How do you bind a surface where charged and oily side chains sit side by side? This site, on a bacterial DUF4258 domain-containing protein, mixes arginine, lysine and glutamate with tyrosine, leucine and valine. A binder has to cover nonpolar surface without stranding charges away from water or a partner.

Here is the target: MKPIRITKHAQEQFNYRGTTEEEIIETIQTSNWAPAELGRLEARKDFSFNSTWNKKFYKIKQVRPIFIEEESEIVVVTVYVYYV

We start from this 84-residue minibinder: NLTKSSVQLMDKAGFDKVIEEGLRLGLTLKQIDKIVNKFGDKWMAALSKVSDNSSQKDYRDALKEIEHHQAMALKEIKAKAASQ

The predicted pose of the binder on its target:
Amino acid sequence: MKPIRITKHAQEQFNYRGTTEEEIIETIQTSNWAPAELGRLEARKDFSFNSTWNKKFYKIKQVRPIFIEEESEIVVVTVYVYYV
Amino acid sequence: NLTKSSVQLMDKAGFDKVIEEGLRLGLTLKQIDKIVNKFGDKWMAALSKVSDNSSQKDYRDALKEIEHHQAMALKEIKAKAASQ
């Protein structure tokens, strides 16, 4: 697999959205890729959470990186996080 | 719908729409990153002012500052695309 780079803007966001670089990389490496808009790709992975986010308890956290596969690297441009 | 509520603030904090517009207009990731990174530190500083102890006024001021940086980045994206 090509090396994964996370843009500075995506790095600044993912902590506030409640994920980590490790979870983002694991999601890309271990999940099927699907098309996203504008020539991008996405992957999704559920992580056990069983914790409080914004004063409410959730069992699962889904990490959904949006990335572009370039010639020599994979570039993560944004990451969405969902709590279920 | 609780998932949407949980990430609502974090969704407002990103440059996702700016990046999407840059891609739509045909800019490279390098061009987009350069423009977004120019405003990213100020955007992060504004976001970090919001906490559980923030007043309604402080919250509104931080959001206005975030939206300003997003708008300026979008303006530069459009200007760069027009110059190509």
């Amino acid at each position: 697999m090509k090396p994964i780079r996370i843009t500075k803007h995506a790095q600044e966001q993912f902590n506030y959205r409640g994920t980590t670089e490790e979870e983002i990389i694991e999601t890309i490496q271990t999940s099927n890729w699907a098309p996203a808009e504008l020539g991008r790709l996405e992957a999704r992975k559920d992580f056990s959470f069983n914790s409080t986010w914004n004063k409410k308890f959730y069992k699962i956290k889904q990490v959904r990186p949006i990335f572009i596969e370039e010639e020599s690297e994979i570039v993560v441009v944004t990451v969405y996080v969902y709590y279920v | 719908n609780l998932t949407k509520s949980s990430v609502q603030l974090m969704d407002k904090a990103g440059f996702d729409k700016v990046i999407e517009e840059g891609l739509r207009l045909g800019l490279t990731l390098k061009q987009i990153d350069k423009i977004v990174n120019k405003f990213g530190d100020k955007w992060m500083a504004a976001l970090s002012k919001v906490s559980d102890n923030s007043s309604q006024k402080d919250y509104r001021d931080a959001l206005k500052e975030i939206e300003h940086h997003q708008a300026m980045a979008l303006k530069e994206i459009k200007a760069k695309a027009a110059s190509q």

Every structure and binding effect here is computed, and nothing has been measured. The binder meets the target through its first two helices. We compare each design with the baseline, the best design so far, and keep its swaps only if it ranks higher.

## Design 1: D11F

D11F ranks far lower than the start. Asp11, on the binder's first helix, forms a salt bridge with target Arg17. Phenylalanine replaces that charge with a bulky ring, and the model finds no reliable placement for the binder. Either change could contribute.

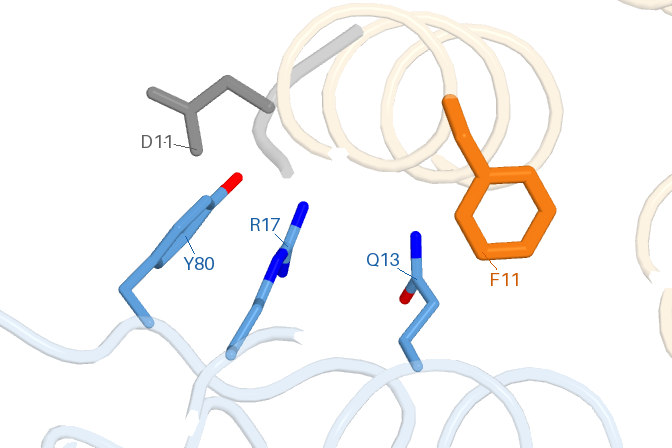
D11F, with the old side chain gray, the new one orange, and target Gln13, Arg17 and Tyr80 blue. Each close-up shows one of several predicted models, with close polar atoms joined by dashes; the description keeps to bonds found in a majority of the models.

## Design 2: L9E

With L9E, predicted binding is reduced. Leu9, also on the first helix, has no consistent target partner, and the variant's placement is uncertain, so contacts do not explain the drop.

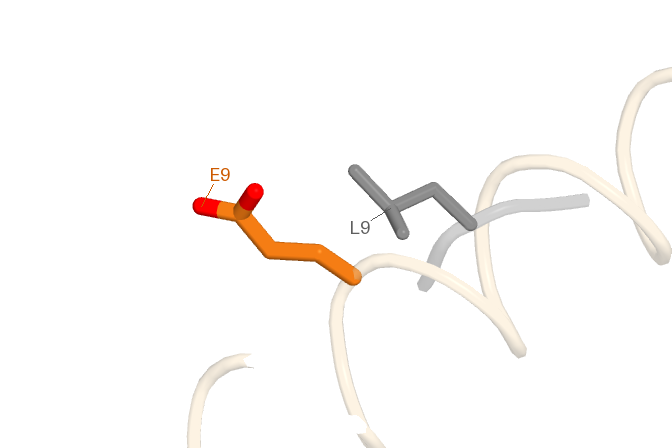
L9E, with no target residue near enough to draw.

## Design 3: L2I

L2I leaves predicted binding essentially unchanged. Leu2, in a binder loop, makes no lasting contact, whereas isoleucine rests against target Asn15 and Tyr16. Extra contact need not bring a gain.

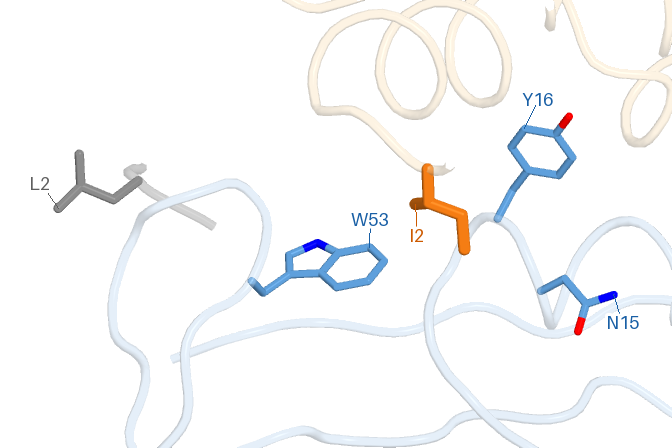
L2I beside target Asn15, Tyr16 and Trp53.

## Design 4: M44N

M44N underperforms in silico. Met44, on the binder's second helix, lies against target Glu12 and Tyr16. The shorter, polar asparagine may cover that surface poorly, though we have no trustworthy complex to inspect.

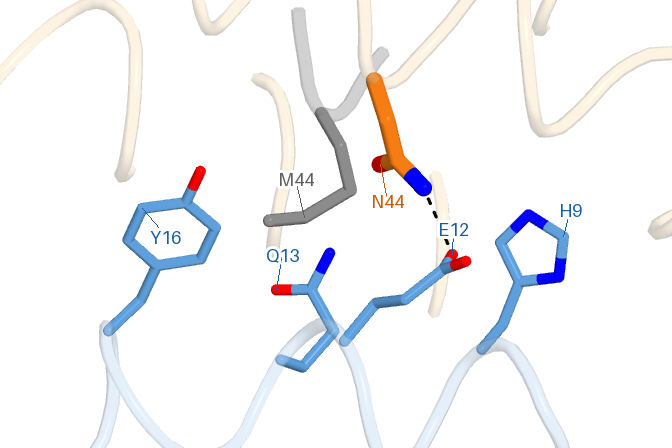
M44N with target His9, Glu12, Gln13 and Tyr16.

## Design 5: G14H+D41Y+S48F

G14H+D41Y+S48F is far less likely to bind, by the model. Gly14, on the first helix, has no regular target contact. On the second, Asp41 pairs with target Lys8 while sitting near the like-charged Glu12, and Ser48 grazes target Tyr16. The variant has no clear docking position. Added bulk or the lost salt bridge could be responsible, but we cannot separate the swaps.

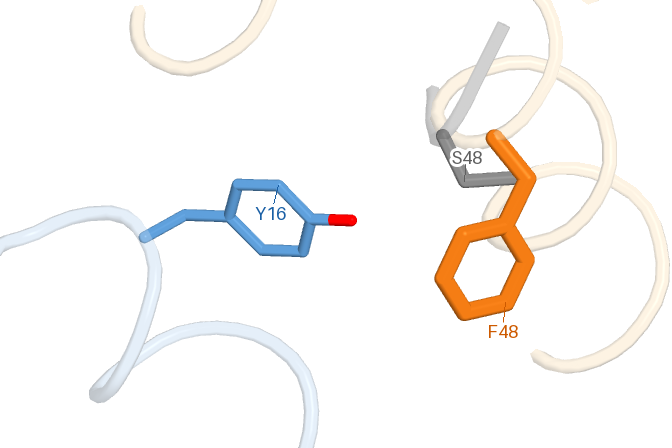
The S48F swap beside target Tyr16.

## Design 6: D11R

D11R is expected to reduce affinity sharply. The binder's acid facing target Arg17 becomes a positive residue, and no dependable arrangement emerges. As with phenylalanine, the salt bridge is removed, suggesting that this particular baseline relies on it.

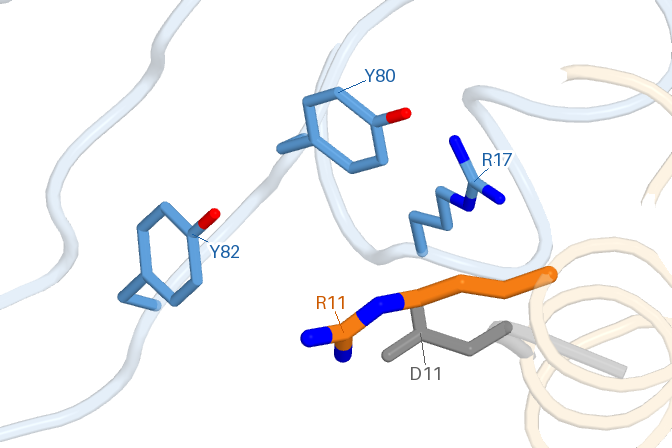
D11R near target Arg17, Tyr80 and Tyr82.

## Design 7: D16Q

Predicted binding is greatly reduced by D16Q. Asp16, on the first helix, hydrogen-bonds to the target's strand residues Thr78 and Tyr80. Glutamine can hydrogen-bond too, yet the binder's placement becomes doubtful. This spot may need aspartate's charge, its shorter reach, or both.

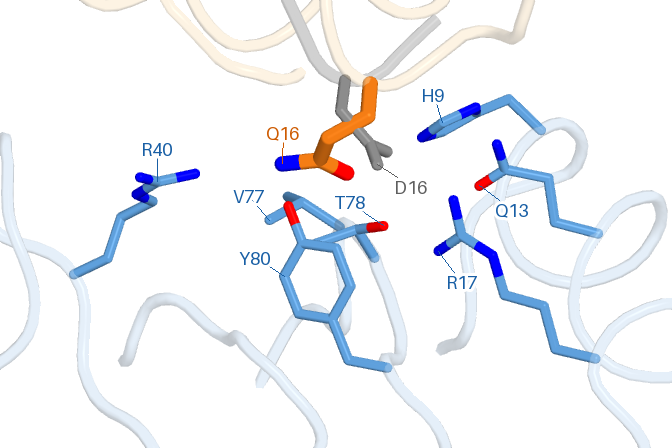
D16Q among target residues including His9, Arg17, Thr78 and Tyr80.

## Design 8: L23D

L23D also ranks far lower. Leu23, on the first helix, nestles against target Arg40 and Ile68, while the aspartate variant is not convincingly docked. An acid might seem to suit the arginine, but losing nonpolar contact and putting a charge beside isoleucine probably cost more.

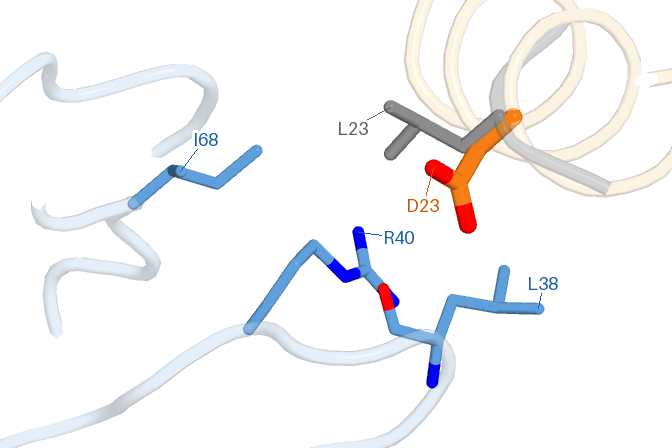
L23D facing target Leu38, Arg40 and Ile68.

## Design 9: D33E

D33E outperforms the start in silico by a wide margin. Asp33, on the second helix, forms a salt bridge with target Arg5. Glutamate keeps it and also touches target Thr7, while binder Arg24 gains contact with target Leu38. One extra methylene plausibly lets the charges meet more comfortably. This becomes the baseline.

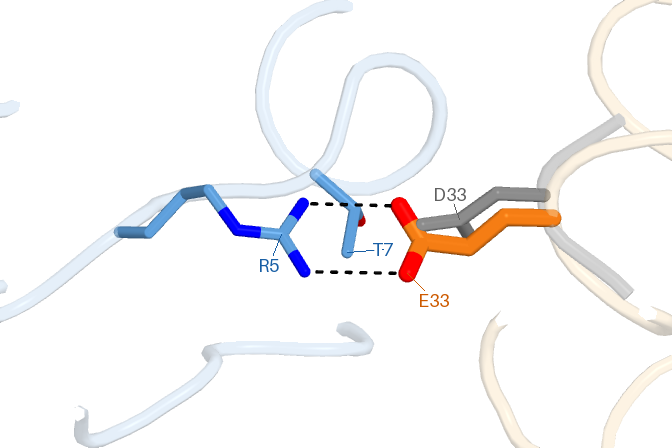
D33E beside target Arg5 and Thr7.

## Design 10: K12F

K12F ranks about level with the new baseline. Neither lysine nor phenylalanine engages the target consistently from this first-helix position, which fits the lack of effect.

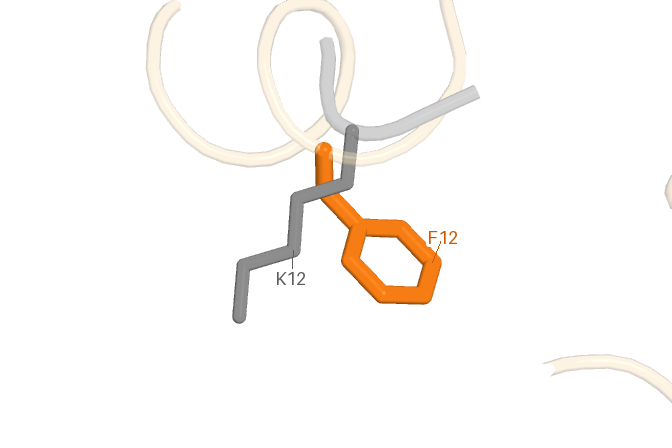
K12F, with no target residue within drawing range.

## Design 11: L9E

On the Glu33 baseline, L9E ranks lower. Neither side chain holds a target contact, but the binder shifts. It loses the Asp11 bridge to target Arg17, along with the contacts of Met10 with target Tyr16 and Arg24 with target Leu38. Binder Gln8 reaches Tyr16, while binder Lys12 presses against the like-charged Arg17. That looks like a poor exchange.

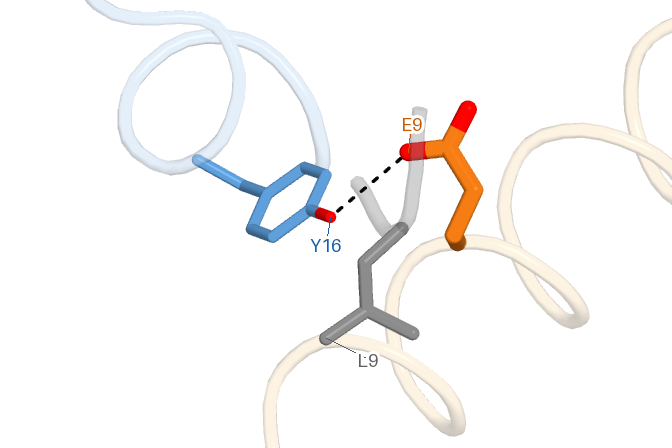
L9E with target Tyr16.

## Design 12: M44E

Predicted binding is about unchanged with M44E. Like methionine, glutamate lies against target Tyr16, although it brings negative charge near target Glu12. Set beside the asparagine result, this suggests that length matters more than hydrophobicity at binder position 44.

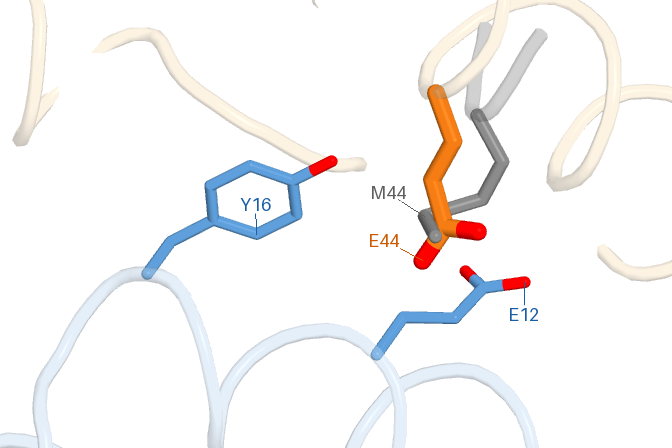
M44E next to target Glu12 and Tyr16.

## Design 13: T3Y

T3Y is expected to leave affinity much as it is. Thr3, in a binder loop, has no stable partner, and tyrosine only brushes target Tyr83. A baseline salt bridge between binder Asp16 and target Arg17 disappears, with no evident net cost.

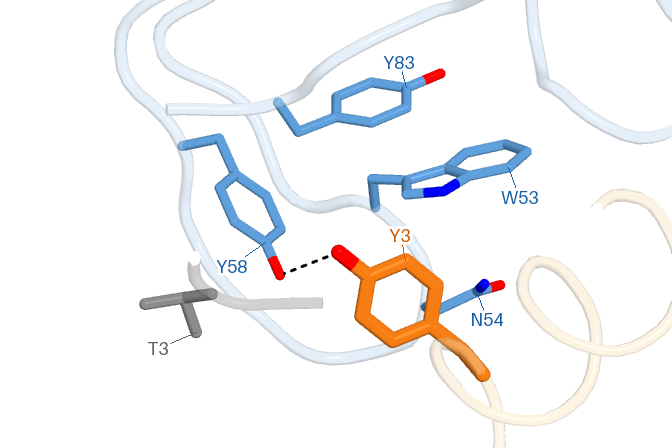
T3Y with target Trp53, Asn54, Tyr58 and Tyr83.

## Design 14: E33K+N37T+D41E

E33K+N37T+D41E underperforms heavily in silico. Along the baseline's second helix, Glu33 meets target Arg5 and Thr7, Asn37 touches target Lys8, and Asp41 pairs with that lysine. The model cannot place the variant with any assurance. Reversing the charge opposite Arg5 is a likely cause, but the other swaps may contribute.

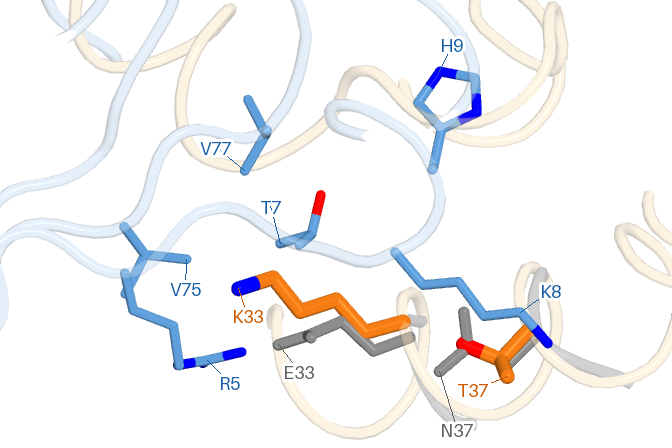
E33K and N37T near target residues including Arg5, Thr7 and Lys8.

## Design 15: D11R

With Glu33 in place, D11R improves predicted binding. The binder shifts and gives up the Asp11 bridge to target Arg17. Its Arg11 instead hydrogen-bonds to the target's Gln13 and Glu12 backbone, and leans on Tyr16. Binder Lys12 gains backbone hydrogen bonds with target Gln13 and Arg17, and touches Tyr16 as binder Met10 leaves it.

This same swap ranks far lower in design 6, and only position 33 differs. Perhaps Glu33 anchors the second helix well enough for the first to find new partners. Arg11 joins the baseline.

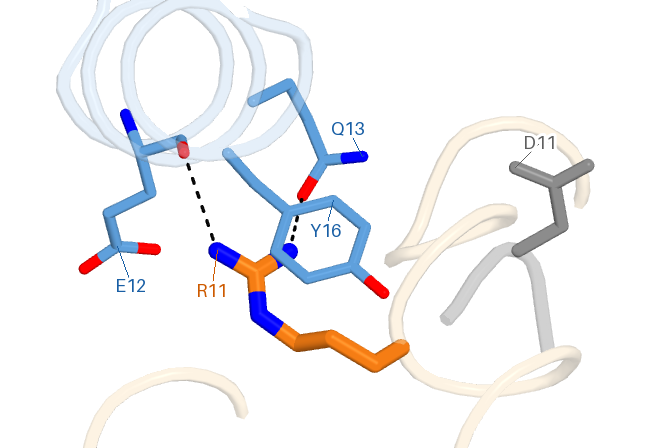
D11R beside target Glu12, Gln13 and Tyr16.

## Design 16: L9E+K12F+W43G

L9E+K12F+W43G is more likely to bind than the baseline, by the model. Where Leu9 had no partner, binder Glu9 touches target Tyr16 and forms a salt bridge with Arg17. Binder Phe12 trades Lys12's backbone hydrogen bonds for packing across target Glu12, Gln13 and Tyr16. Position 43, on the second helix, has no persistent contact before or after.

Elsewhere, binder Arg11 exchanges its earlier contacts for a salt bridge with target Glu12, binder Gln8 meets Tyr16, and binder Asp16 hydrogen-bonds to target His9. The shifted binder may now have uses for Glu9 and Phe12 that earlier baselines lacked, but no single swap can take the credit. All three carry forward.

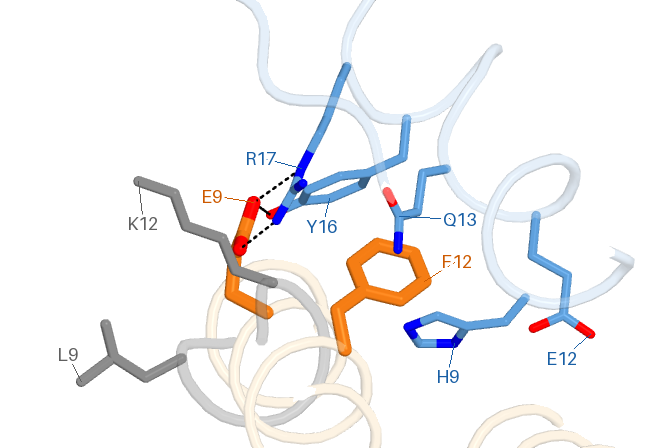
K12F and L9E with target His9, Glu12, Gln13, Tyr16 and Arg17.

## Design 17: E33Q

E33Q is expected to reduce affinity greatly. Binder Glu33 pairs with target Arg5 and touches Thr7. Glutamine is nearly the same size but neutral, and it leaves the binder without a credible placement. The charge appears to be crucial.

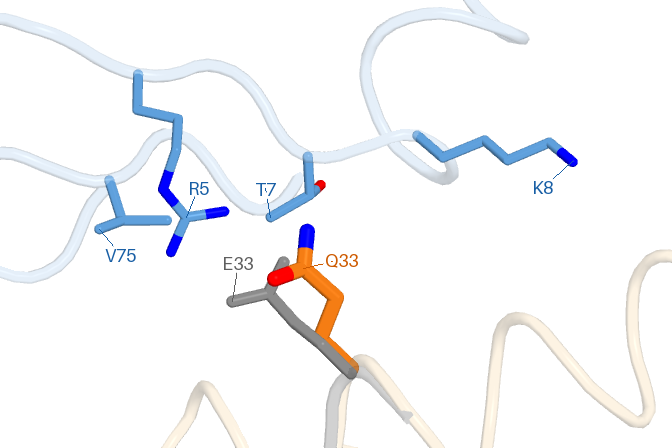
E33Q near target Arg5, Thr7, Lys8 and Val75.

## Design 18: E20L

E20L ranks about the same as the baseline, so Glu20 stays. Leucine gives up this first-helix position's salt bridge to target Arg40 but still lies against Leu38 and Arg40, while binder Leu23 loses touch with Leu38. The bridge may be dispensable, or nonpolar packing may compensate.

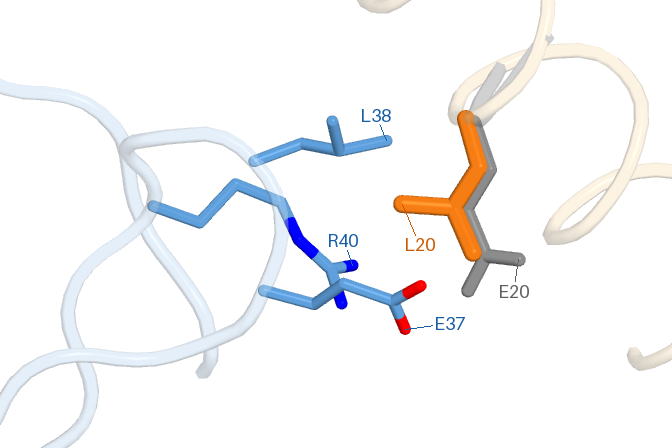
E20L beside target Glu37, Leu38 and Arg40.

## What this target wants

The best overall is design 16, which carries L9E+D11R+K12F+D33E+W43G. It ranks far higher than the start, and its interface is predicted with confidence.

Here is its sequence: NLTKSSVQEMRFAGFDKVIEEGLRLGLTLKQIEKIVNKFGDKGMAALSKVSDNSSQKDYRDALKEIEHHQAMALKEIKAKAASQ

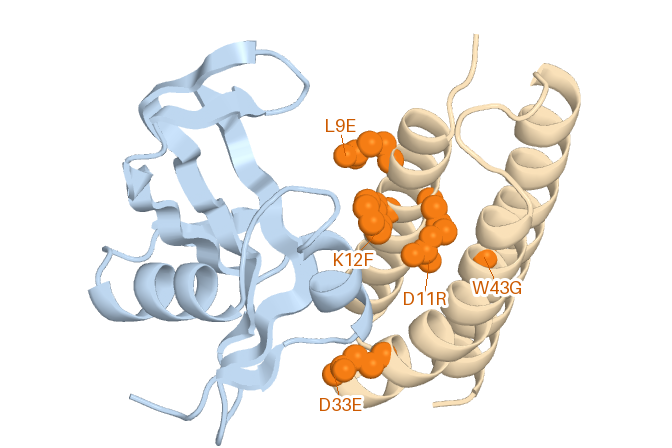
The whole final complex, with the target pale blue, the binder pale orange, and side chains that differ from the start as orange spheres.

Most clearly, the predictions favor glutamate at binder position 33, opposite target Arg5, where both reach and charge seem to matter. They also favor keeping Asp16 for hydrogen bonding and the nonpolar Leu23 against target Leu38, Arg40 and Ile68. Binder position 44 appears to want a long side chain, while position 20 accepts glutamate or leucine. Binder Ile19 and Val36 cover target His9, Leu29 covers target Ile68, Val75 and Val77, and Asn37 and Asp41 meet target Lys8, though none of these is tested alone.

Around the target's Glu12, Gln13, Tyr16 and Arg17, the model favors a combination on the binder: an acid at 9, arginine at 11 and an aromatic ring at 12, with Glu33 already present. It disfavors neutralizing position 33 or 16, putting an acid at 23, shortening 44 to asparagine, and introducing Glu9 or Arg11 without their supporting swaps.